Eighteen would be a count, so no

A nanobody against a HicB family antitoxin

The target is a HicB family antitoxin from a type II toxin-antitoxin system of Chitinophaga, possibly just one domain of it. The site spans strands, their adjoining loops and a neighbouring helical surface.

Target sequence: MENSVVKKKPKARKPKRSKAYLFSPKVINGKDRQYVFNFPLLSVMTKENGQYMIENDMLAIIGVGRTRAEVAQDFADVFDDIYQWYNELPEDQLTPKMLRTKTILNNTIKSVIVAP

Starting nanobody (VHH): QVQLQESGGGLVQPGGSLRLSCAASGFTFSSYNMYWVRQAPEKGLEWVSTIKSDSGSTYYKDSVKGRFTVSRDNAKNTLYLQMNSLKPEDAAQYYCARSPGLLVLPAYRGQGTQVTVSS

The structures and binding effects described here may be plausible, but all are computed rather than measured. Numbering runs sequentially along each chain, not by an antibody scheme. Each round makes one or more replacements in the parent, the best binder so far.

Round 1. Does T50Y push predicted affinity up or down?

Prediction: Down. In the parent, CDR2 residue Thr50 rests against target Val64. With tyrosine, the binder cannot be placed reliably, perhaps because the ring is too large for the space beside this strand. Thr50 stays.

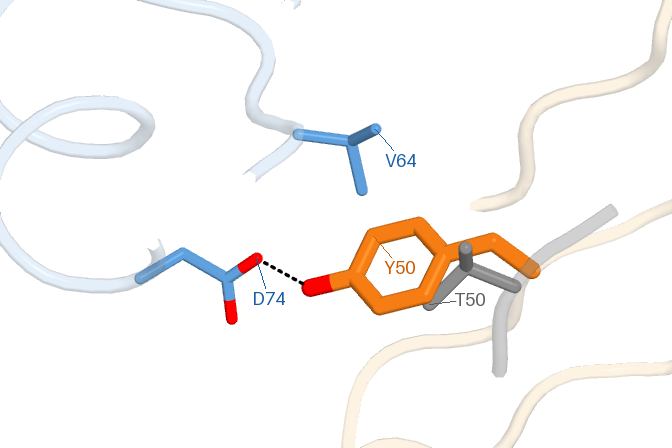
T50Y near target Val64 and Asp74, with the old side chain gray, the new one orange and target residues blue. In every panel, a dashed line is a polar contact in that particular model; the description keeps to bonds found in a majority of the models.

Round 2. How does modelled binding shift, if at all, with P100G and L102W together?

Prediction: It shifts upward. In CDR3, Pro100 lies against target Ile62, which glycine only grazes. Leu102 contacts target Ile82 and Trp85, whereas tryptophan meets Ile62. Binder Leu103 gains contact with target Ala60 and binder Val104 with target Tyr86, although binder Gly101 loses its backbone hydrogen bond to Ala60. Glycine's flexibility may let the loop settle differently, but neither replacement can be credited alone. Both carry forward.

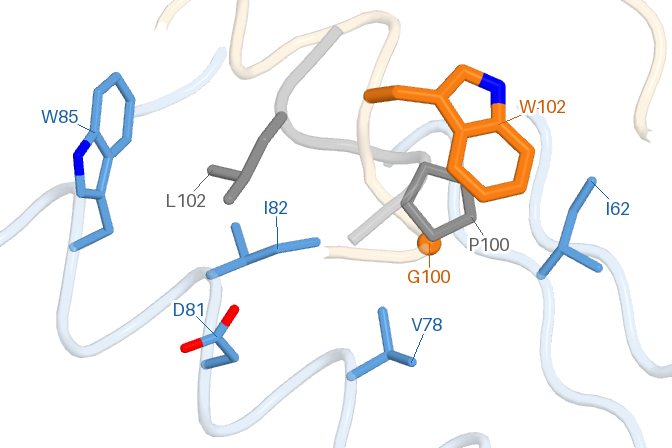
P100G and L102W with target Ile62, Val78, Asp81, Ile82 and Trp85.

Round 3. What is the expected binding outcome of F29I?

Prediction: Probably diminished binding. Neither residue at this CDR1 position makes lasting contact with the target. Elsewhere, binder Trp47 loses its packing against target Ile62, and binder Val104 against target Tyr86 and Thr101. Phenylalanine may support the loops from within the nanobody, and it stays.

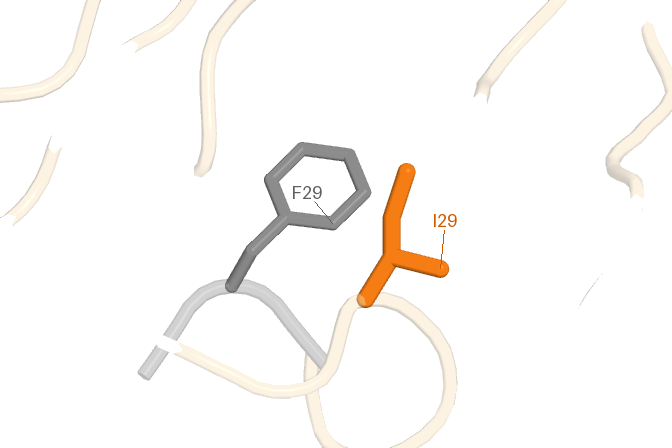
F29I, with no target residue near enough to be drawn.

Round 4. Does G101H retain, exceed or fall short of the parent's predicted binding?

Prediction: It exceeds it. CDR3 residue Gly101 hardly reaches the target. Histidine fits against target Ile82 and Tyr86, and hydrogen-bonds to Tyr86 and the backbone of target Leu59 and Ala60. The binder shifts, forming salt bridges from its Asp54 to target Arg66 and its Lys65 to target Glu48. A ring with polar nitrogens seems to suit this partly greasy, partly polar spot. His101 carries forward.

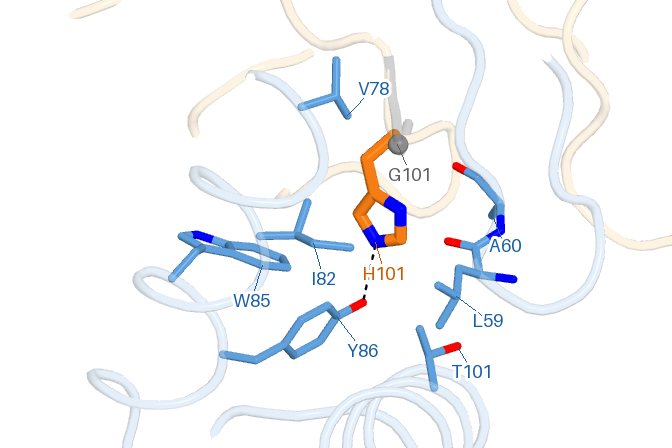
G101H among target Leu59, Ala60, Ile82, Trp85 and Tyr86.

Round 5. What is your call on Y59S: keep, cut or indifferent?

Prediction: Cut; computed binding worsens greatly. Tyr59 in CDR2 lies across target Gln51, Met53, Val64 and Gly65 and hydrogen-bonds to the Gly65 backbone. The serine variant has no dependable bound arrangement. Serine keeps a hydroxyl, but presumably lacks the reach and breadth to cover these strands.

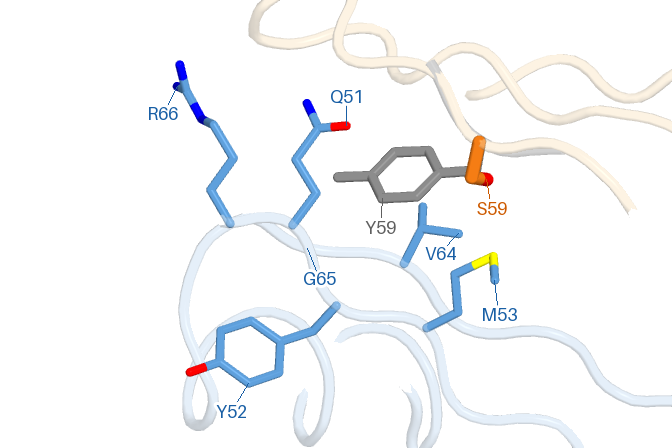
Y59S laid onto the parent's pose, beside target Gln51, Met53, Val64 and Gly65.

Round 6. In your opinion, does G100S move modelled affinity up or down?

Prediction: Down. In the parent's CDR3, Gly100 makes a backbone-to-backbone hydrogen bond with target Ile62. Serine instead touches Ile62 and bonds to its backbone through the side chain. Binder Trp47 moves from target Ile62 to Val64, and binder Asp54 loses its salt bridge. Even a small side chain may crowd the close approach of the backbones. Gly100 stays.

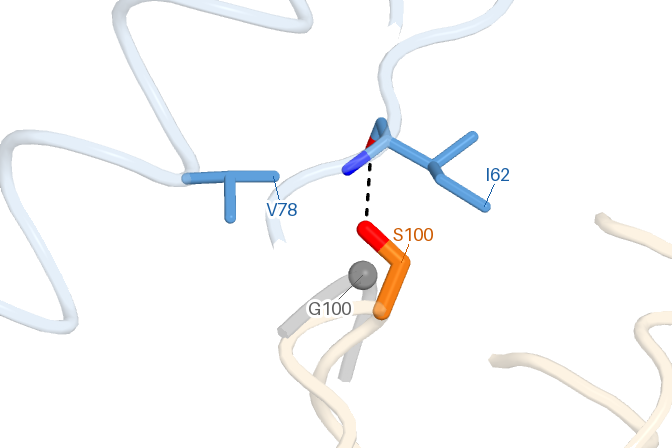
G100S with target Ile62 and Val78.

Round 7. Can you tell how predicted binding shifts, if at all, with S57D?

Prediction: It shifts upward. Ser57 in CDR2 only brushes target Gln51 and Arg66. Aspartate rests against the positively charged Arg66 and takes over the salt bridge from binder Asp54, while the backbone of binder Thr58 gains a hydrogen bond to Gln51. Position 57 may be the better place from which to offer this arginine a negative charge. The replacement carries forward.

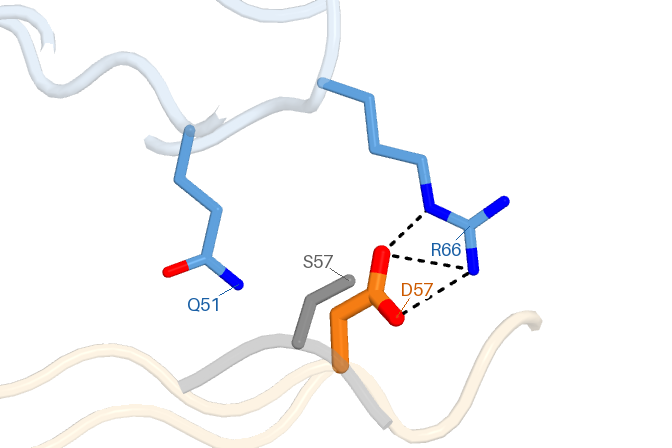
S57D with target Gln51 and Arg66.

Round 8. What binding outcome is expected from Y59E?

Prediction: Probably much diminished binding. Glutamate removes the CDR2 ring that covers target Met53 and Val64, and no trustworthy placement of the binder emerges. A charged, flexible side chain is likely a poor match for that nonpolar patch. Tyr59 stays.

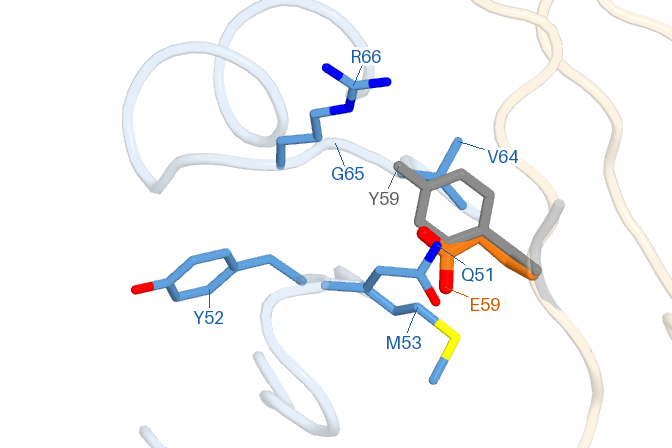
Y59E laid onto the parent's pose, beside target Gln51, Met53, Val64 and Gly65.

Round 9. Does T58S retain, exceed or fall short of the parent's computed binding?

Prediction: It roughly retains it. Both residues hydrogen-bond to target Gln51 through the CDR2 backbone, so threonine's extra methyl group appears to matter little. The parent keeps Thr58.

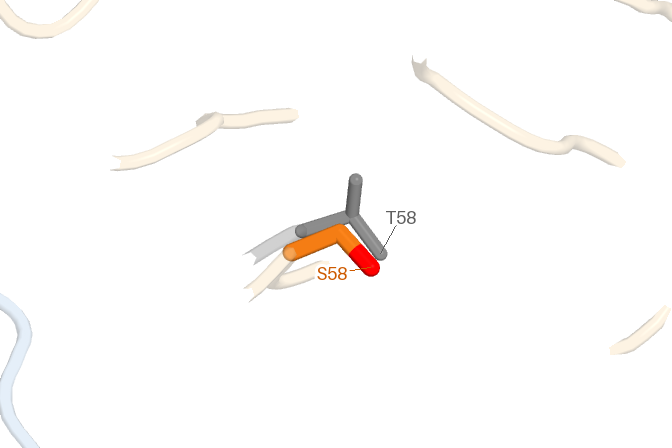
T58S, with no target residue near enough to be drawn.

Round 10. Keep, cut or indifferent: what is your call on G100Y?

Prediction: Cut; modelled binding worsens sharply. Tyrosine contacts target Ile62 but gives up glycine's backbone hydrogen bond to it. The binder shifts, its Tyr35 leaves Ile62, and its Lys52 trades a salt bridge with target Glu70 for one with Asp74. As with serine, the likely trouble is a lack of room at this point in CDR3.

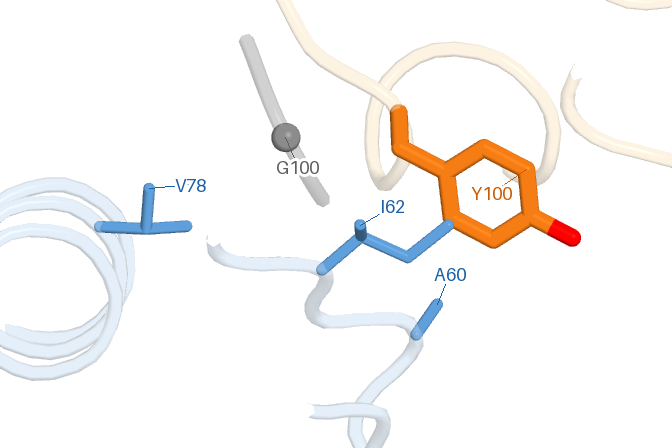
G100Y with target Ala60, Ile62 and Val78.

Round 11. Do H101F and L105G together push predicted affinity up or down?

Prediction: Down, by a lot. In CDR3, phenylalanine still meets target Ile82 and Trp85 but cannot make histidine's hydrogen bonds. Leu105 lies against target Trp85, Leu89 and Met98, whereas glycine only skims Trp85. Polar and nonpolar contacts disappear together, so the blame cannot be apportioned. Neither replacement is kept.

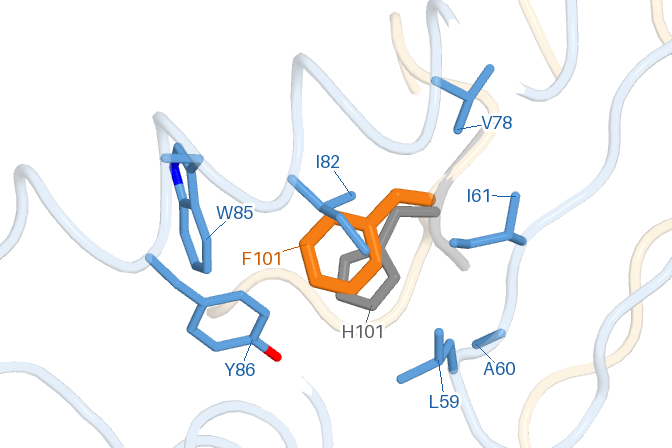
H101F among target Leu59, Ala60, Ile82, Trp85 and Tyr86.

Round 12. How does computed binding shift, if at all, with Y59S now that the parent carries S57D?

Prediction: It shifts far downward. Without the tyrosine's cover of the target strands and its hydrogen bond to target Gly65, the binder again finds no convincing position. The salt bridge from binder Asp57 apparently cannot compensate. Tyr59 stays.

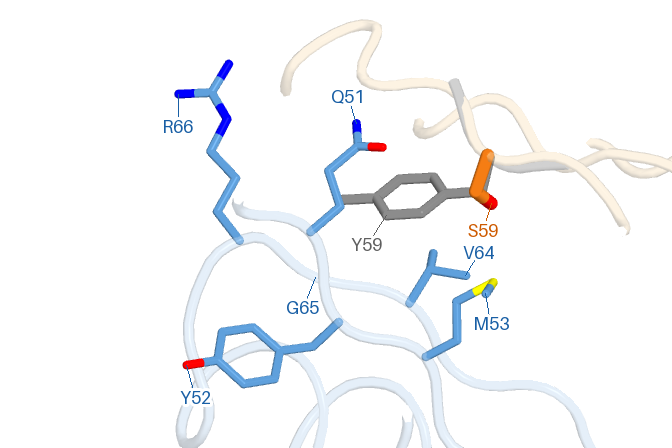
Y59S laid onto the parent's pose, near target Met53, Val64, Gly65 and Arg66.

Round 13. What is the expected binding outcome of G100P with L105Y?

Prediction: Probably greatly diminished binding. Proline touches target Val78, and the CDR3 backbone bond to target Ile62 disappears. Tyrosine keeps leucine's contacts with target Trp85 and Leu89 but not Met98. Proline's rigidity and missing amide hydrogen could explain the lost bond, though either replacement may contribute to the outcome. Both are dropped.

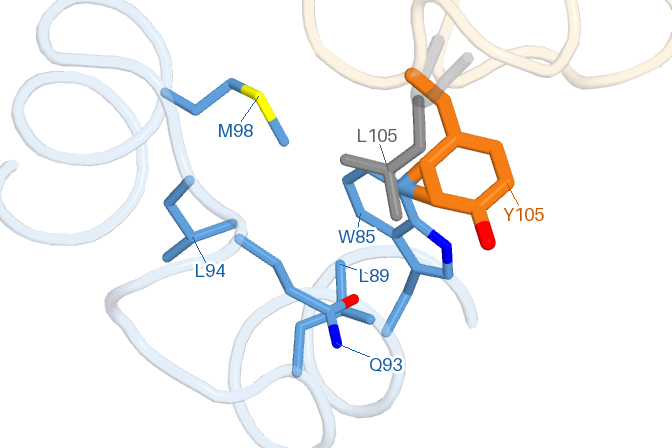
L105Y with target Trp85, Leu89 and Met98.

Round 14. Does N33V retain, exceed or fall short of the parent's modelled binding?

Prediction: It falls far short. Asn33 in CDR1 hydrogen-bonds to target Asp74, and with valine the binder's placement becomes uncertain. A branched, nonpolar side chain may sit poorly beside that carboxylate or disturb the loop. Asn33 stays.

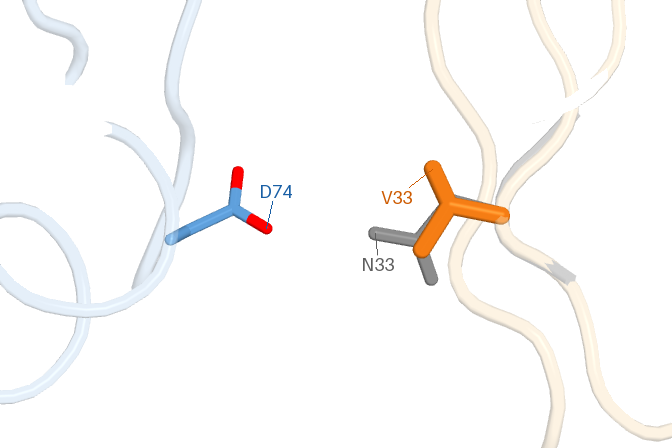
N33V laid onto the parent's pose, beside target Asp74.

Round 15. What is your call on W102I with L105P: keep, cut or indifferent?

Prediction: Indifferent; computed binding is about flat. Isoleucine covers less of the target than tryptophan but preserves the backbone hydrogen bond with target Ala60 and the packing against Ala60 and Ile62. Proline, like leucine, meets target Trp85, Leu89 and Met98. These CDR3 positions seem to accept other nonpolar residues, at least in this pairing. The parent is unchanged.

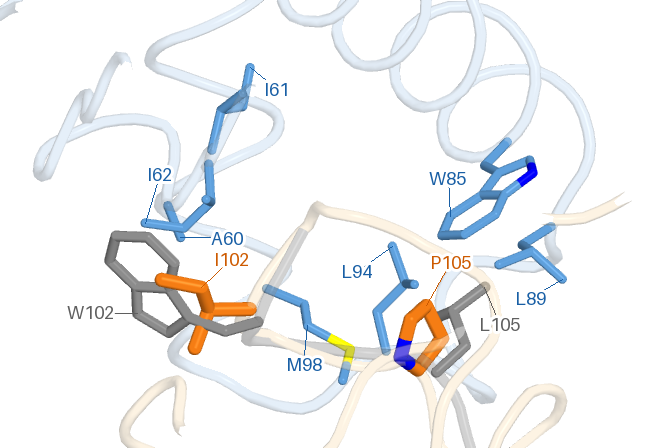
W102I and L105P with target Ala60, Ile62, Trp85, Leu89 and Met98.

Round 16. Would you say Y35F with Y59A sends predicted affinity up or down?

Prediction: Steeply down. In the parent, Tyr35 of CDR1 leans on target Ile62 while Tyr59 of CDR2 spans the target strands. The variant yields no reliable complex. Losing the ring at 59 is a likely cause, given the serine and glutamate results, but the effect of Y35F alone is unknown. Both tyrosines stay.

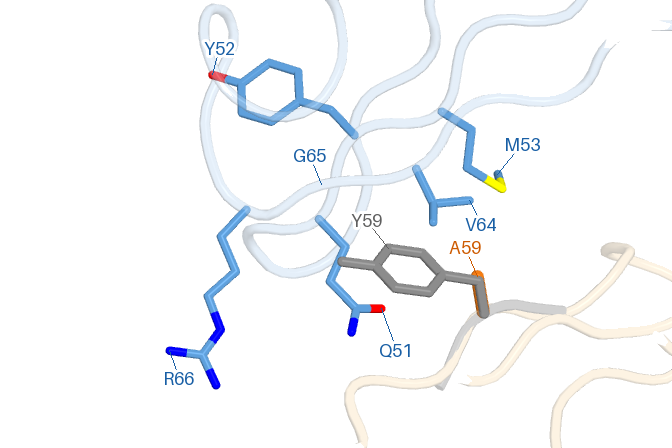
Y59A laid onto the parent's pose, beside target Gln51, Met53, Val64 and Gly65.

Round 17. How does modelled binding shift, if at all, with A107P?

Prediction: It shifts upward. Neither residue at this CDR3 position touches the target consistently. Binder Val104 gains contact with target Trp85 as binder Tyr108 loses it, and binder Leu105 leaves target Leu89. These contacts do not explain the gain, though proline may stiffen the loop in a useful shape. Pro107 carries forward.

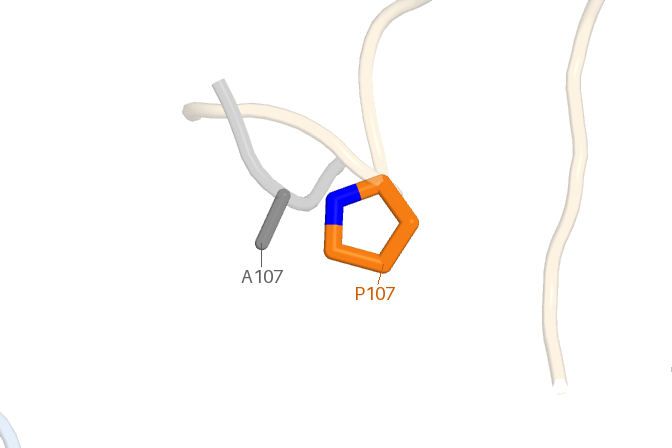
A107P, with no target residue near enough to be drawn.

Round 18. What binding outcome is expected from Y35I?

Prediction: Probably much diminished binding. Tyr35 in CDR1 reaches target Ile62, whereas isoleucine makes no lasting target contact. The binder shifts and gains polar contacts with target Asp74, but its Tyr59 loses both target Met53 and the hydrogen bond to target Gly65. The ring at 35 may help set the binder's orientation, and it stays.

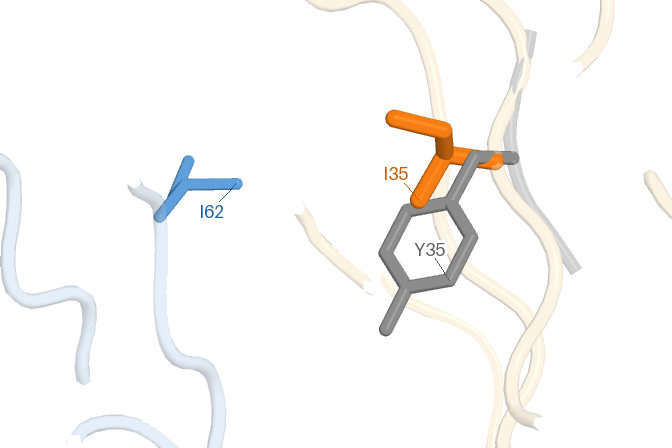
Y35I with target Ile62.

The best design overall carries S57D, P100G, G101H, L102W and A107P. It is predicted to bind far better than the starting nanobody, and its interface is modelled with confidence.

Final sequence: QVQLQESGGGLVQPGGSLRLSCAASGFTFSSYNMYWVRQAPEKGLEWVSTIKSDSGDTYYKDSVKGRFTVSRDNAKNTLYLQMNSLKPEDAAQYYCARSGHWLVLPPYRGQGTQVTVSS

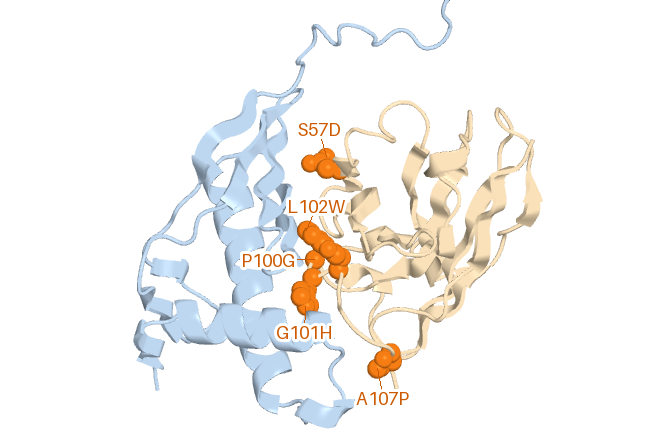
The whole final complex, with the target pale blue, the binder pale orange and side chains that differ from the start as orange spheres.

The predictions favor a binder that covers the target's strands with aromatic side chains: Tyr59 over target Met53, Val64 and Gly65, and Tyr35 and Trp47 against target Ile62. Around that patch they favor complementary charges, notably binder Asp57 facing target Arg66, with binder Lys52 and Lys65 facing target Glu70 and Glu48.

In CDR3 they favor glycine at 100 for backbone pairing, histidine at 101 for both packing and hydrogen bonds, nonpolar residues at 102 for the strand and at 105 for the helical surface, and proline at 107. They argue against side chains at binder position 100, tyrosine's bulk at 50, giving up the rings at 29, 35 or 59, valine in place of Asn33, and removing the polar atoms at 101 together with the side chain at 105.